The chemical problem here is how to cover a long, largely hydrophobic helical surface while also satisfying the hydroxyls and charges scattered along it. The target is a DUF6673 domain-containing protein from Ruminococcus, possibly just one domain of it, and the binder is a 64-residue minibinder that lays its second helix across the site. All structures and binding outcomes below come from computation, and none has been measured.

Target: MIQEDLTKWEINGTTLVLDIDDIGDLERYERAFQQMGEAAKQIPKDGTASEITRAYCTTFYSMYDCIFGDGTAEKIHQKKYSAAECETVYASFLAFVSAQRTARDAARAQIARYLPQNRAQRRRQK

Starting binder: MKITFAEILEYILELYKNKKITLEEALFLYLVLLFRYAMYERTGDEKEKRKFEKAVKKVEEIME

In silico complex, binder last:
Amino acid sequence: MIQEDLTKWEINGTTLVLDIDDIGDLERYERAFQQMGEAAKQIPKDGTASEITRAYCTTFYSMYDCIFGDGTAEKIHQKKYSAAECETVYASFLAFVSAQRTARDAARAQIARYLPQNRAQRRRQK
Amino acid sequence: MKITFAEILEYILELYKNKKITLEEALFLYLVLLFRYAMYERTGDEKEKRKFEKAVKKVEEIME
């Protein structure tokens, strides 16, 4: 109930959950970005403007469906293929992930004041 | 000198390696540059050329 701010992404009337410290979510997240890189290779350089735009949008859609489940991109975008909307939604997604990472880094920095620096010290010099 | 896609990708990777951008930001820049380049190549539209050049300039500003 209290998790509504950092693990919940609110976009276009849809609420989606991602916790990058959860192993299942992290594995889906990593696979999604691997898929995104592969999908970018499939954008048809010799296609029409509409074919290129559709492939571009699909690159983002495949990423969301991998992370959040089949049909997620349809809920967010309602089958609309708009390059500008895809970019706006992705920027929102980046802000969501960034806010979660920032909060987790701050919490870890607080804990790190009480932990030995042994691992970093051994790696760097000794 | 002609800017190649490989040269732009190398710029983005350098930003990522120097922790100036996240992986997610790197992929975004890559996709936007790819899209703008492809649209300019297909349409010859000067607006698309300017959008591509604007995206390249944004990457250069991050390097500073």
């Amino acid at each position: 109930m209290i998790q509504e701010d950092l693990t919940k992404w609110e976009i276009n009337g849809t609420t989606l959950v991602l916790d990058i410290d959860d192993i299942g979510d992290l594995e889906r997240y990593e696979r999604a970005f691997q898929q995104m890189g592969e999908a970018a290779k499939q954008i048809p350089k010799d296609g029409t403007a509409s074919e290129i735009t559709r492939a571009y949008c699909t690159t983002f859609y495949s990423m969301y469906d991998c992370i959040f489940g089949d049909g997620t991109a349809e809920k967010i975008h309602q089958k609309k293929y708009s390059a500008a909307e895809c970019e706006t939604v992705y920027a929102s997604f980046l802000a969501f992930v960034s806010a979660q990472r920032t909060a987790r880094d701050a919490a870890r920095a607080q804990i790190a004041r009480y932990l030995p620096q042994n691992r970093a010290q051994r790696r760097r010099q000794k | 000198m002609k800017i190649t896609f490989a040269e732009i990708l190398e710029y983005i990777l350098e930003l990522y390696k120097n922790k100036k951008i996240t992986l997610e930001e790197a992929l975004f820049l890559y996709l936007v540059l790819l899209f703008r380049y492809a649209m300019y190549e297909r349409t010859g539209d000067e607006k698309e050329k300017r959008k591509f050049e604007k995206a390249v300039k944004k990457v250069e500003e991050i390097m500073e």

Each round mutates the baseline, meaning the best design so far. Mutated positions always belong to the binder.

## Round 1: position 42

The mutation is R to E at position 42. The arginine rests against target D46 and I52 and hydrogen bonds to the backbone of G47. Set against the baseline, the variant's predicted affinity comes out about even, so the mutation is not kept. The glutamate lies against target T48 and A49, apparently trading one set of edge contacts for a comparable one.

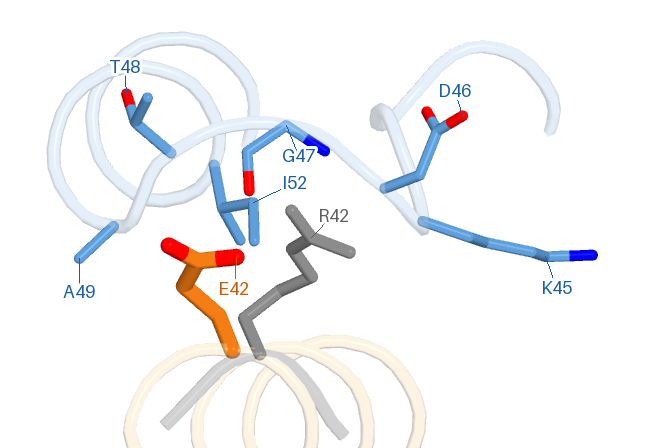
R to E at position 42, with the old side chain gray, the new one orange, and target residues including D46, G47, T48 and A49 blue. Throughout, dashed lines are the polar contacts of just the one model drawn; only those that persist from model to model count as bonds in the text.

## Round 2: position 24

Next is E to R at position 24. The glutamate forms a salt bridge with target R101, hydrogen bonds to Y29, touches Y29, F33 and L94, and makes a backbone hydrogen bond to Y90. Following this mutation, the target is expected to be bound far worse than by the baseline, which stays. No reliable bound structure emerges, but putting a positive charge beside target R101 plausibly turns attraction into repulsion.

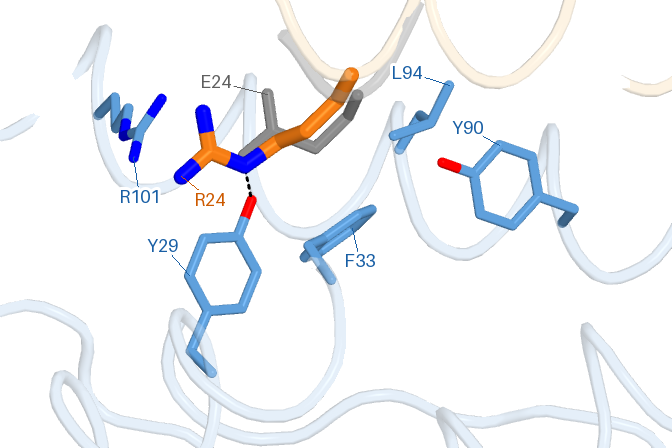
E to R at position 24, with target Y29, F33, Y90, L94 and R101.

## Round 3: position 35

This round makes F to Y at position 35, where the ring sits among target I52, T53, Y56 and A83. All told, the variant is predicted to bind more strongly, and it becomes the baseline. Tyrosine keeps those neighbors and adds a hydrogen bond to target T53, while binder V32 now reaches target E87. The gain may come from a hydroxyl that finds a partner without disturbing the ring's fit.

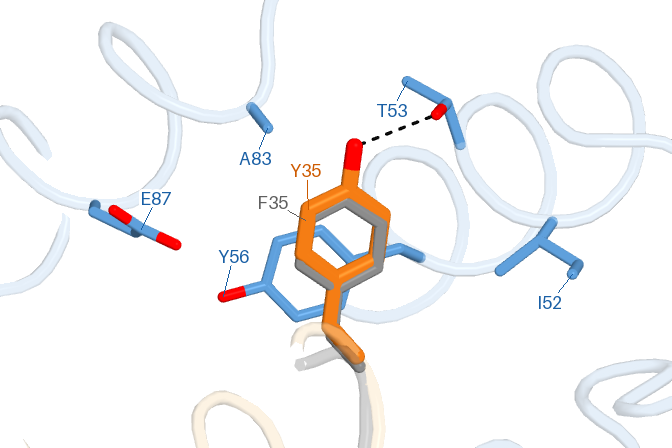
F to Y at position 35, with target I52, T53, Y56 and A83.

## Round 4: positions 24, 28 and 42

The mutations are E to V at position 24, F to M at 28 and R to Q at 42. E24 holds target Y29 and R101, F28 lies against target F60, E87 and Y90, and R42 touches target D46 and I52. In the model, the combination hurts binding badly and is discarded. There is no trustworthy complex to inspect. Losing both polar links and an aromatic ring could explain it, but the effects cannot be separated.

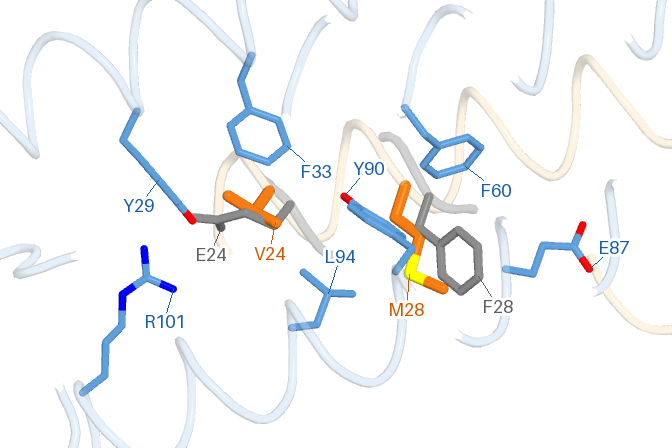
E to V at position 24 and F to M at 28, with target Y29, F60, Y90 and R101.

## Round 5: position 38

Here it is A to L at position 38, where alanine touches only target I52. Predicted binding rises, and the leucine is carried forward. It spans target K45 and I52, although binder L34 loses target K45 and binder M39 loses target I52. The larger hydrophobic side chain probably covers this patch more fully.

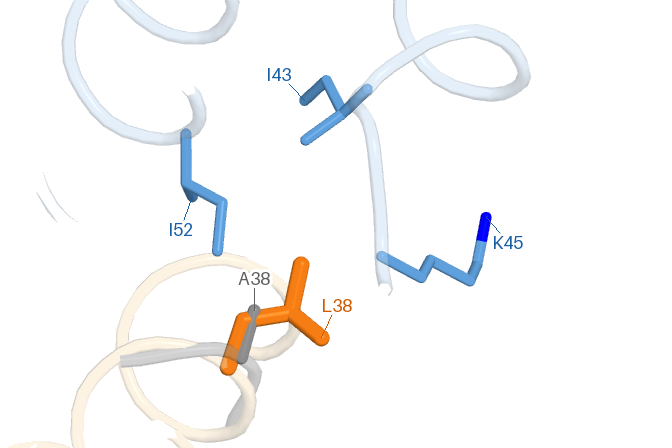
A to L at position 38, with target I43, K45 and I52.

## Round 6: positions 27, 48 and 55

This round combines L to M at position 27, E to Y at 48 and A to V at 55. L27 touches target F33, and the other two have no lasting target contact. Against the baseline, the trio likely wins on computed binding, and all three are kept.

M27 reaches target F33, M36 and G37, while Y48 and V55 stay off the interface. Binder L23 gains target F33, binder M39 regains target I52, and binder E24 stops packing against target Y29. Methionine's longer reach is a reasonable explanation, but it is not tested alone.

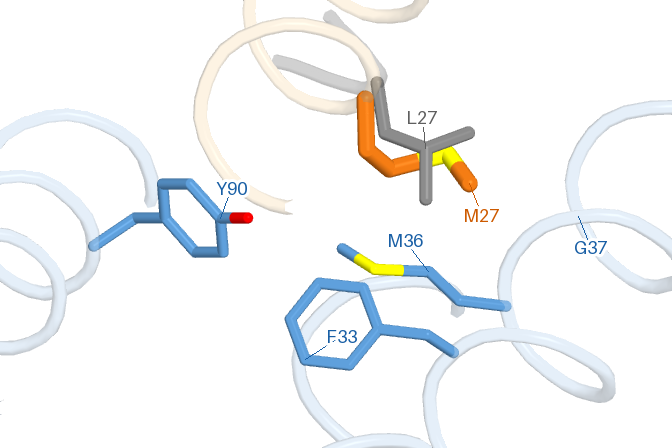
L to M at position 27, with target F33, M36 and G37.

## Round 7: positions 3, 9 and 64

The mutations are I to V at position 3, L to A at 9 and E to Q at 64. None of the old residues consistently touches the target. The variant's predicted affinity comes out ahead, making it the new baseline. The replacements make no steady contact either, so the interface does not explain the gain.

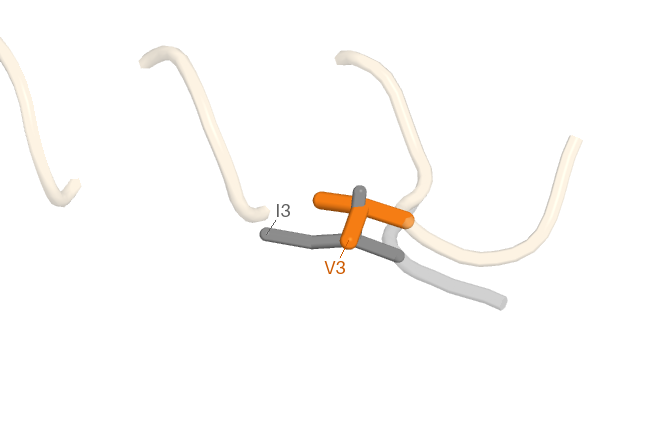
I to V at position 3, with no target residue near enough to draw.

## Round 8: positions 14, 19 and 42

Now come E to N at position 14, K to G at 19 and R to E at 42. Only R42 engages the target, at this stage through I52 and a hydrogen bond to the K45 backbone. The target is expected to be bound about as well as by the baseline, so nothing is kept. E42 moves to target T48 and A49, binder F28 picks up target L94, and N14 and G19 stay clear. It looks like another even trade.

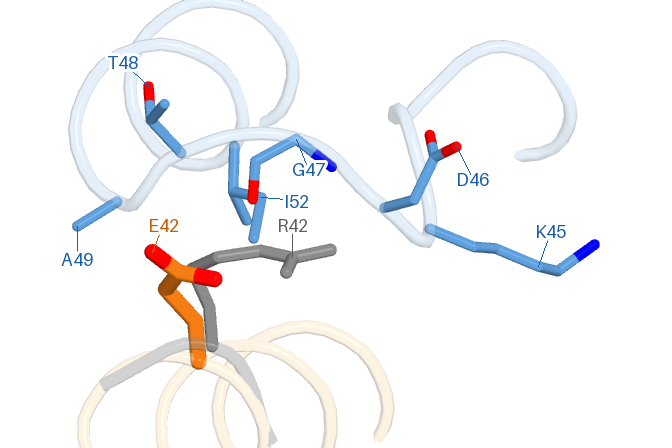
R to E at position 42, with target K45, T48, A49 and I52.

## Round 9: position 24

The mutation is E to F at position 24, replacing the partner of target Y29 and R101. Overall, the variant is predicted to bind more weakly and is set aside. The ring settles against target Y29, F33, M63 and Y90 and keeps the backbone hydrogen bond, but the salt bridge and the hydrogen bond to Y29 disappear. Binder M27 also loses target G37. Aromatic packing apparently cannot repay the lost polar interactions.

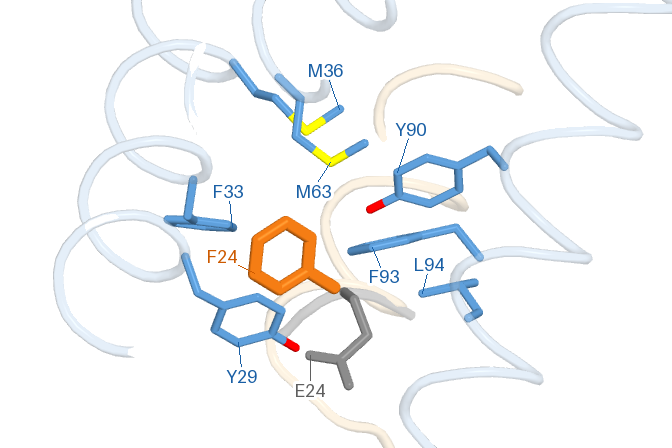
E to F at position 24, with target Y29, F33, M63 and Y90.

## Round 10: positions 24, 35 and 38

This round makes E to M at position 24, Y to F at 35 and L to D at 38. E24 pairs with target Y29 and R101, Y35 hydrogen bonds to target T53, and L38 covers target K45 and I52. The change severely hurts modelled binding, and the baseline stands.

M24 touches target Y29, F33, F93, L94 and V97 but lacks the carboxylate's bonds. F35 keeps its packing without the hydrogen bond, and D38 retains only target I52. Lost polar links and a charge on a hydrophobic patch may both contribute.

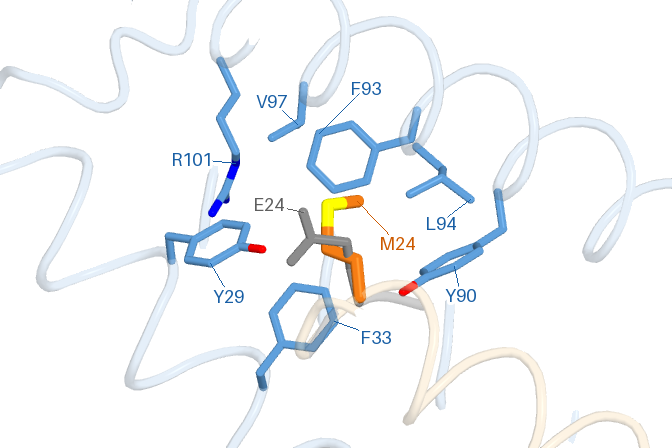
E to M at position 24, with target Y29, F33, F93, L94, V97 and R101.

## Round 11: positions 36, 38 and 42

The mutations are R to N at position 36, L to G at 38 and R to E at 42. R36 forms a salt bridge with target E87, while L38 and R42 both contact target K45 and I52. Given these changes, predicted binding drops, so none is kept.

N36 leaves the interface, and binder K51 takes over the bridge to target E87. G38 only grazes target I52, and E42 shifts to target T48 and A49. Binder E24 and L34 gain packing against target Y29 and I43, respectively. The missing leucine is the main suspect, though it is not isolated here.

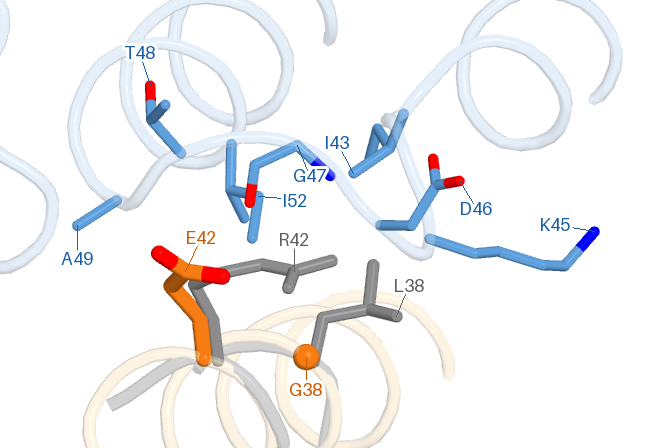
R to E at position 42 and L to G at 38, with target K45, T48, A49 and I52.

## Round 12: positions 19, 35 and 42

Here we have K to G at position 19, Y to F at 35 and R to E at 42. K19 is off the interface, Y35 hydrogen bonds to target T53, and R42 to the backbone of target K45. Against the baseline, the set likely ties on predicted binding and is not adopted.

F35 keeps the ring contacts, E42 meets target T48 and A49, and binder F28 gains target L94. This tempers round 3: the hydroxyl's benefit may depend on context, or be offset here by the other changes.

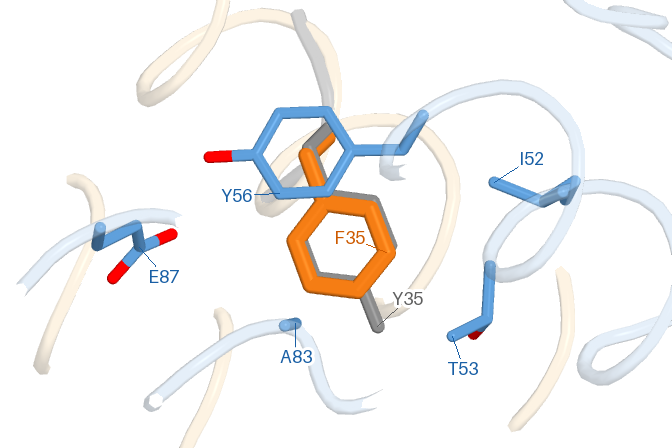
Y to F at position 35, with target I52, T53, Y56 and A83.

## Round 13: position 42

R to E at position 42 now comes alone, replacing the arginine that contacts target K45 and I52. Computed affinity comes out roughly even, and the baseline is unchanged. Glutamate gives up the backbone hydrogen bond and lies against target T48, A49 and I52, which suggests this spot accepts either charge.

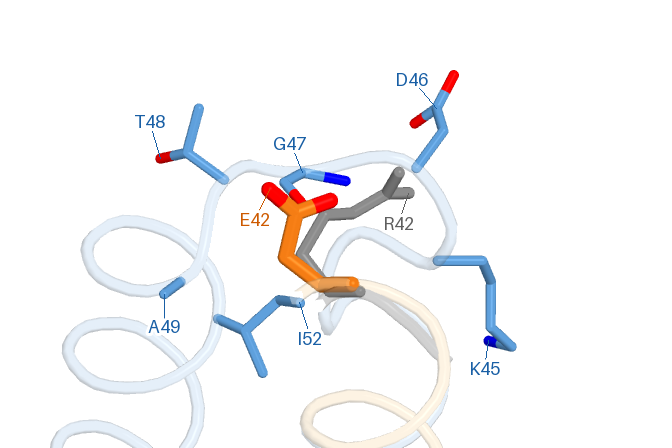
R to E at position 42, with target K45, T48, A49 and I52.

## Round 14: positions 23, 36 and 42

The mutations are L to I at position 23, R to N at 36 and R to E at 42. L23 touches target F33, R36 pairs with target E87, and R42 contacts target K45 and I52. With these changes, the target is expected to be bound better, and all three enter the baseline.

I23 still touches target F33, N36 has no steady contact, and E42 meets target T48 and A49. Binder K51 bridges to target E87, and binder F28 gains target L94. No single mutation can take the credit, but two also appear in round 11, which strengthens the case against glycine at 38.

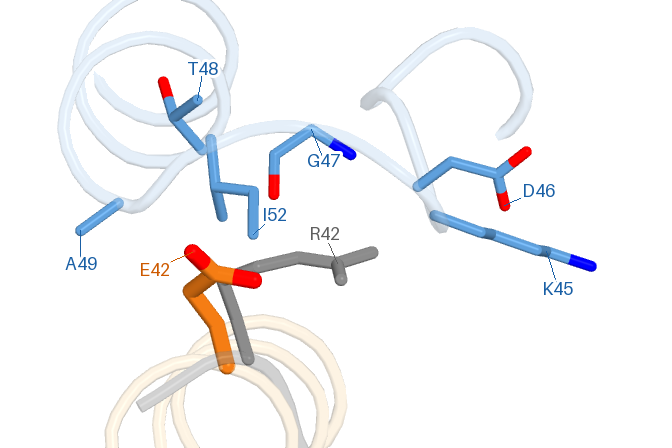
R to E at position 42, with target K45, T48, A49 and I52.

## Round 15: positions 28, 30 and 39

This round makes F to L at position 28, Y to H at 30 and M to W at 39. F28 touches target F60, E87, Y90 and L94, Y30 touches target A40, and M39 touches target A49 and I52. All told, the variant is predicted to bind much more weakly and is dropped.

L28 keeps only target Y90, and H30 loses contact, though W39 holds its neighbors and adds a hydrogen bond to target T53. Binder K51 loses its salt bridge, and binder E42 loses target A49. The lost aromatic packing is a likely contributor.

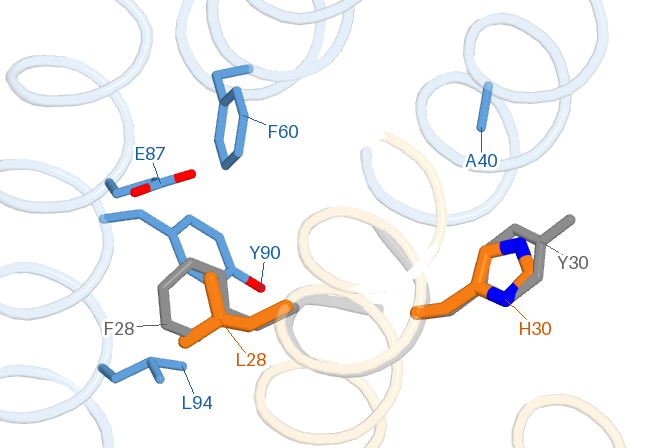
F to L at position 28 and Y to H at 30, with target A40, F60, E87, Y90 and L94.

## Round 16: position 23

Next is I to V at position 23, which rests on target F33. The change is about neutral for predicted binding, so isoleucine stays. Valine reaches the same ring, suggesting that the extra carbon adds little.

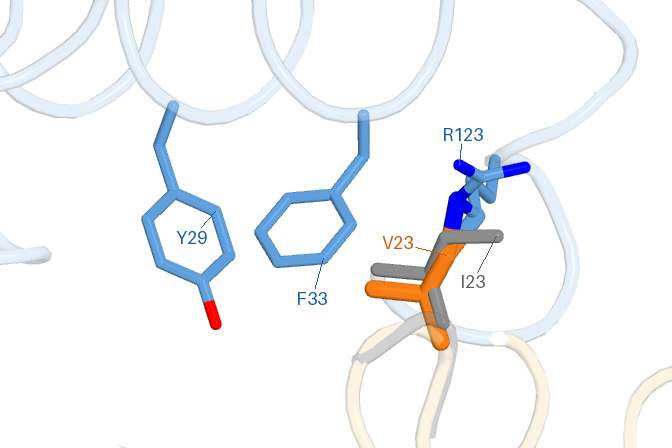
I to V at position 23, with target Y29, F33 and R123.

## Round 17: positions 28, 31 and 39

The mutations are F to R at position 28, L to H at 31 and M to L at 39. F28 contacts target F60, E87, Y90 and L94, L31 contacts target M36, A40 and F60, and M39 contacts target A49 and I52. Modelled binding drops sharply, and the baseline holds.

R28 keeps only target Y90 and L94, while L39 has the same partners as methionine. H31 adds target Y56 and T59, hydrogen bonding to the latter. Burying polar groups in this hydrophobic center probably costs more than a hydrogen bond returns, though the blame cannot be divided.

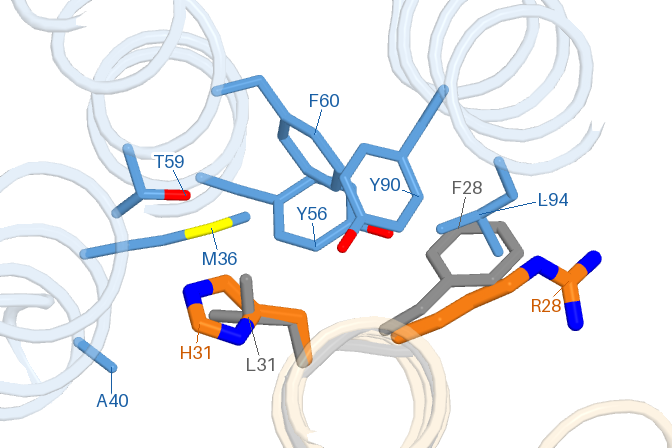
L to H at position 31 and F to R at 28, with target M36, Y56, T59, F60 and Y90.

## Round 18: position 38

The mutation is L to T at position 38, where leucine covers target K45 and I52. Against the baseline, threonine likely loses on predicted binding and is not kept. It touches the same residues, while binder E42 trades target A49 for I52, so the contacts alone say little. A smaller, more polar side chain presumably buries less hydrophobic surface, which also fits the variants with alanine, glycine and aspartate here.

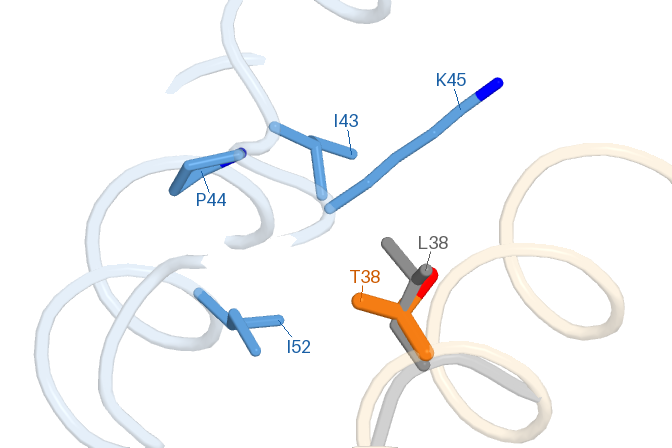
L to T at position 38, with target I43, P44, K45 and I52.

## The resulting design

The best design is the one from round 14: MKVTFAEIAEYILELYKNKKITIEEAMFLYLVLLYNYLMYEETGDEKYKRKFEKVVKKVEEIMQ

It carries the mutations from rounds 3, 5, 6, 7 and 14. It is predicted to bind far better than the starting binder, and its interface is modelled with confidence.

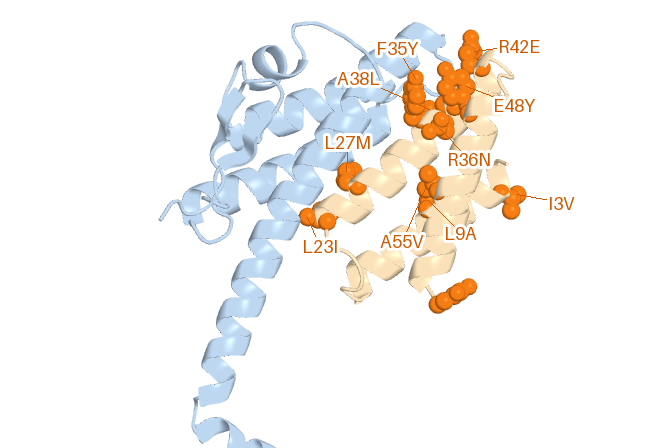
The whole final complex, with the target pale blue, the binder pale orange, and side chains that differ from the start as orange spheres.

## What this target wants

The predictions favor a hydrophobic helical face with a polar anchor near one end. That anchor is glutamate at binder position 24, paired with target Y29 and R101. In the center they favor phenylalanine at 28 and leucine at 31, flanked by methionine at 27 and tyrosine at 30, although the evidence for these four comes from combined mutations. Farther along, single mutations support leucine at 38, against target K45 and I52, and tyrosine at 35, beside target T53, though phenylalanine there ties in one combination.

There is more freedom at the edges. Binder position 23 takes isoleucine or valine, position 42 takes arginine or glutamate, and target E87 can find its positive partner at either binder position 36 or 51.

The predictions argue against replacing the glutamate at 24, especially with a positive charge, against giving up the ring at 28 or making the center polar, and against small or polar residues at 38.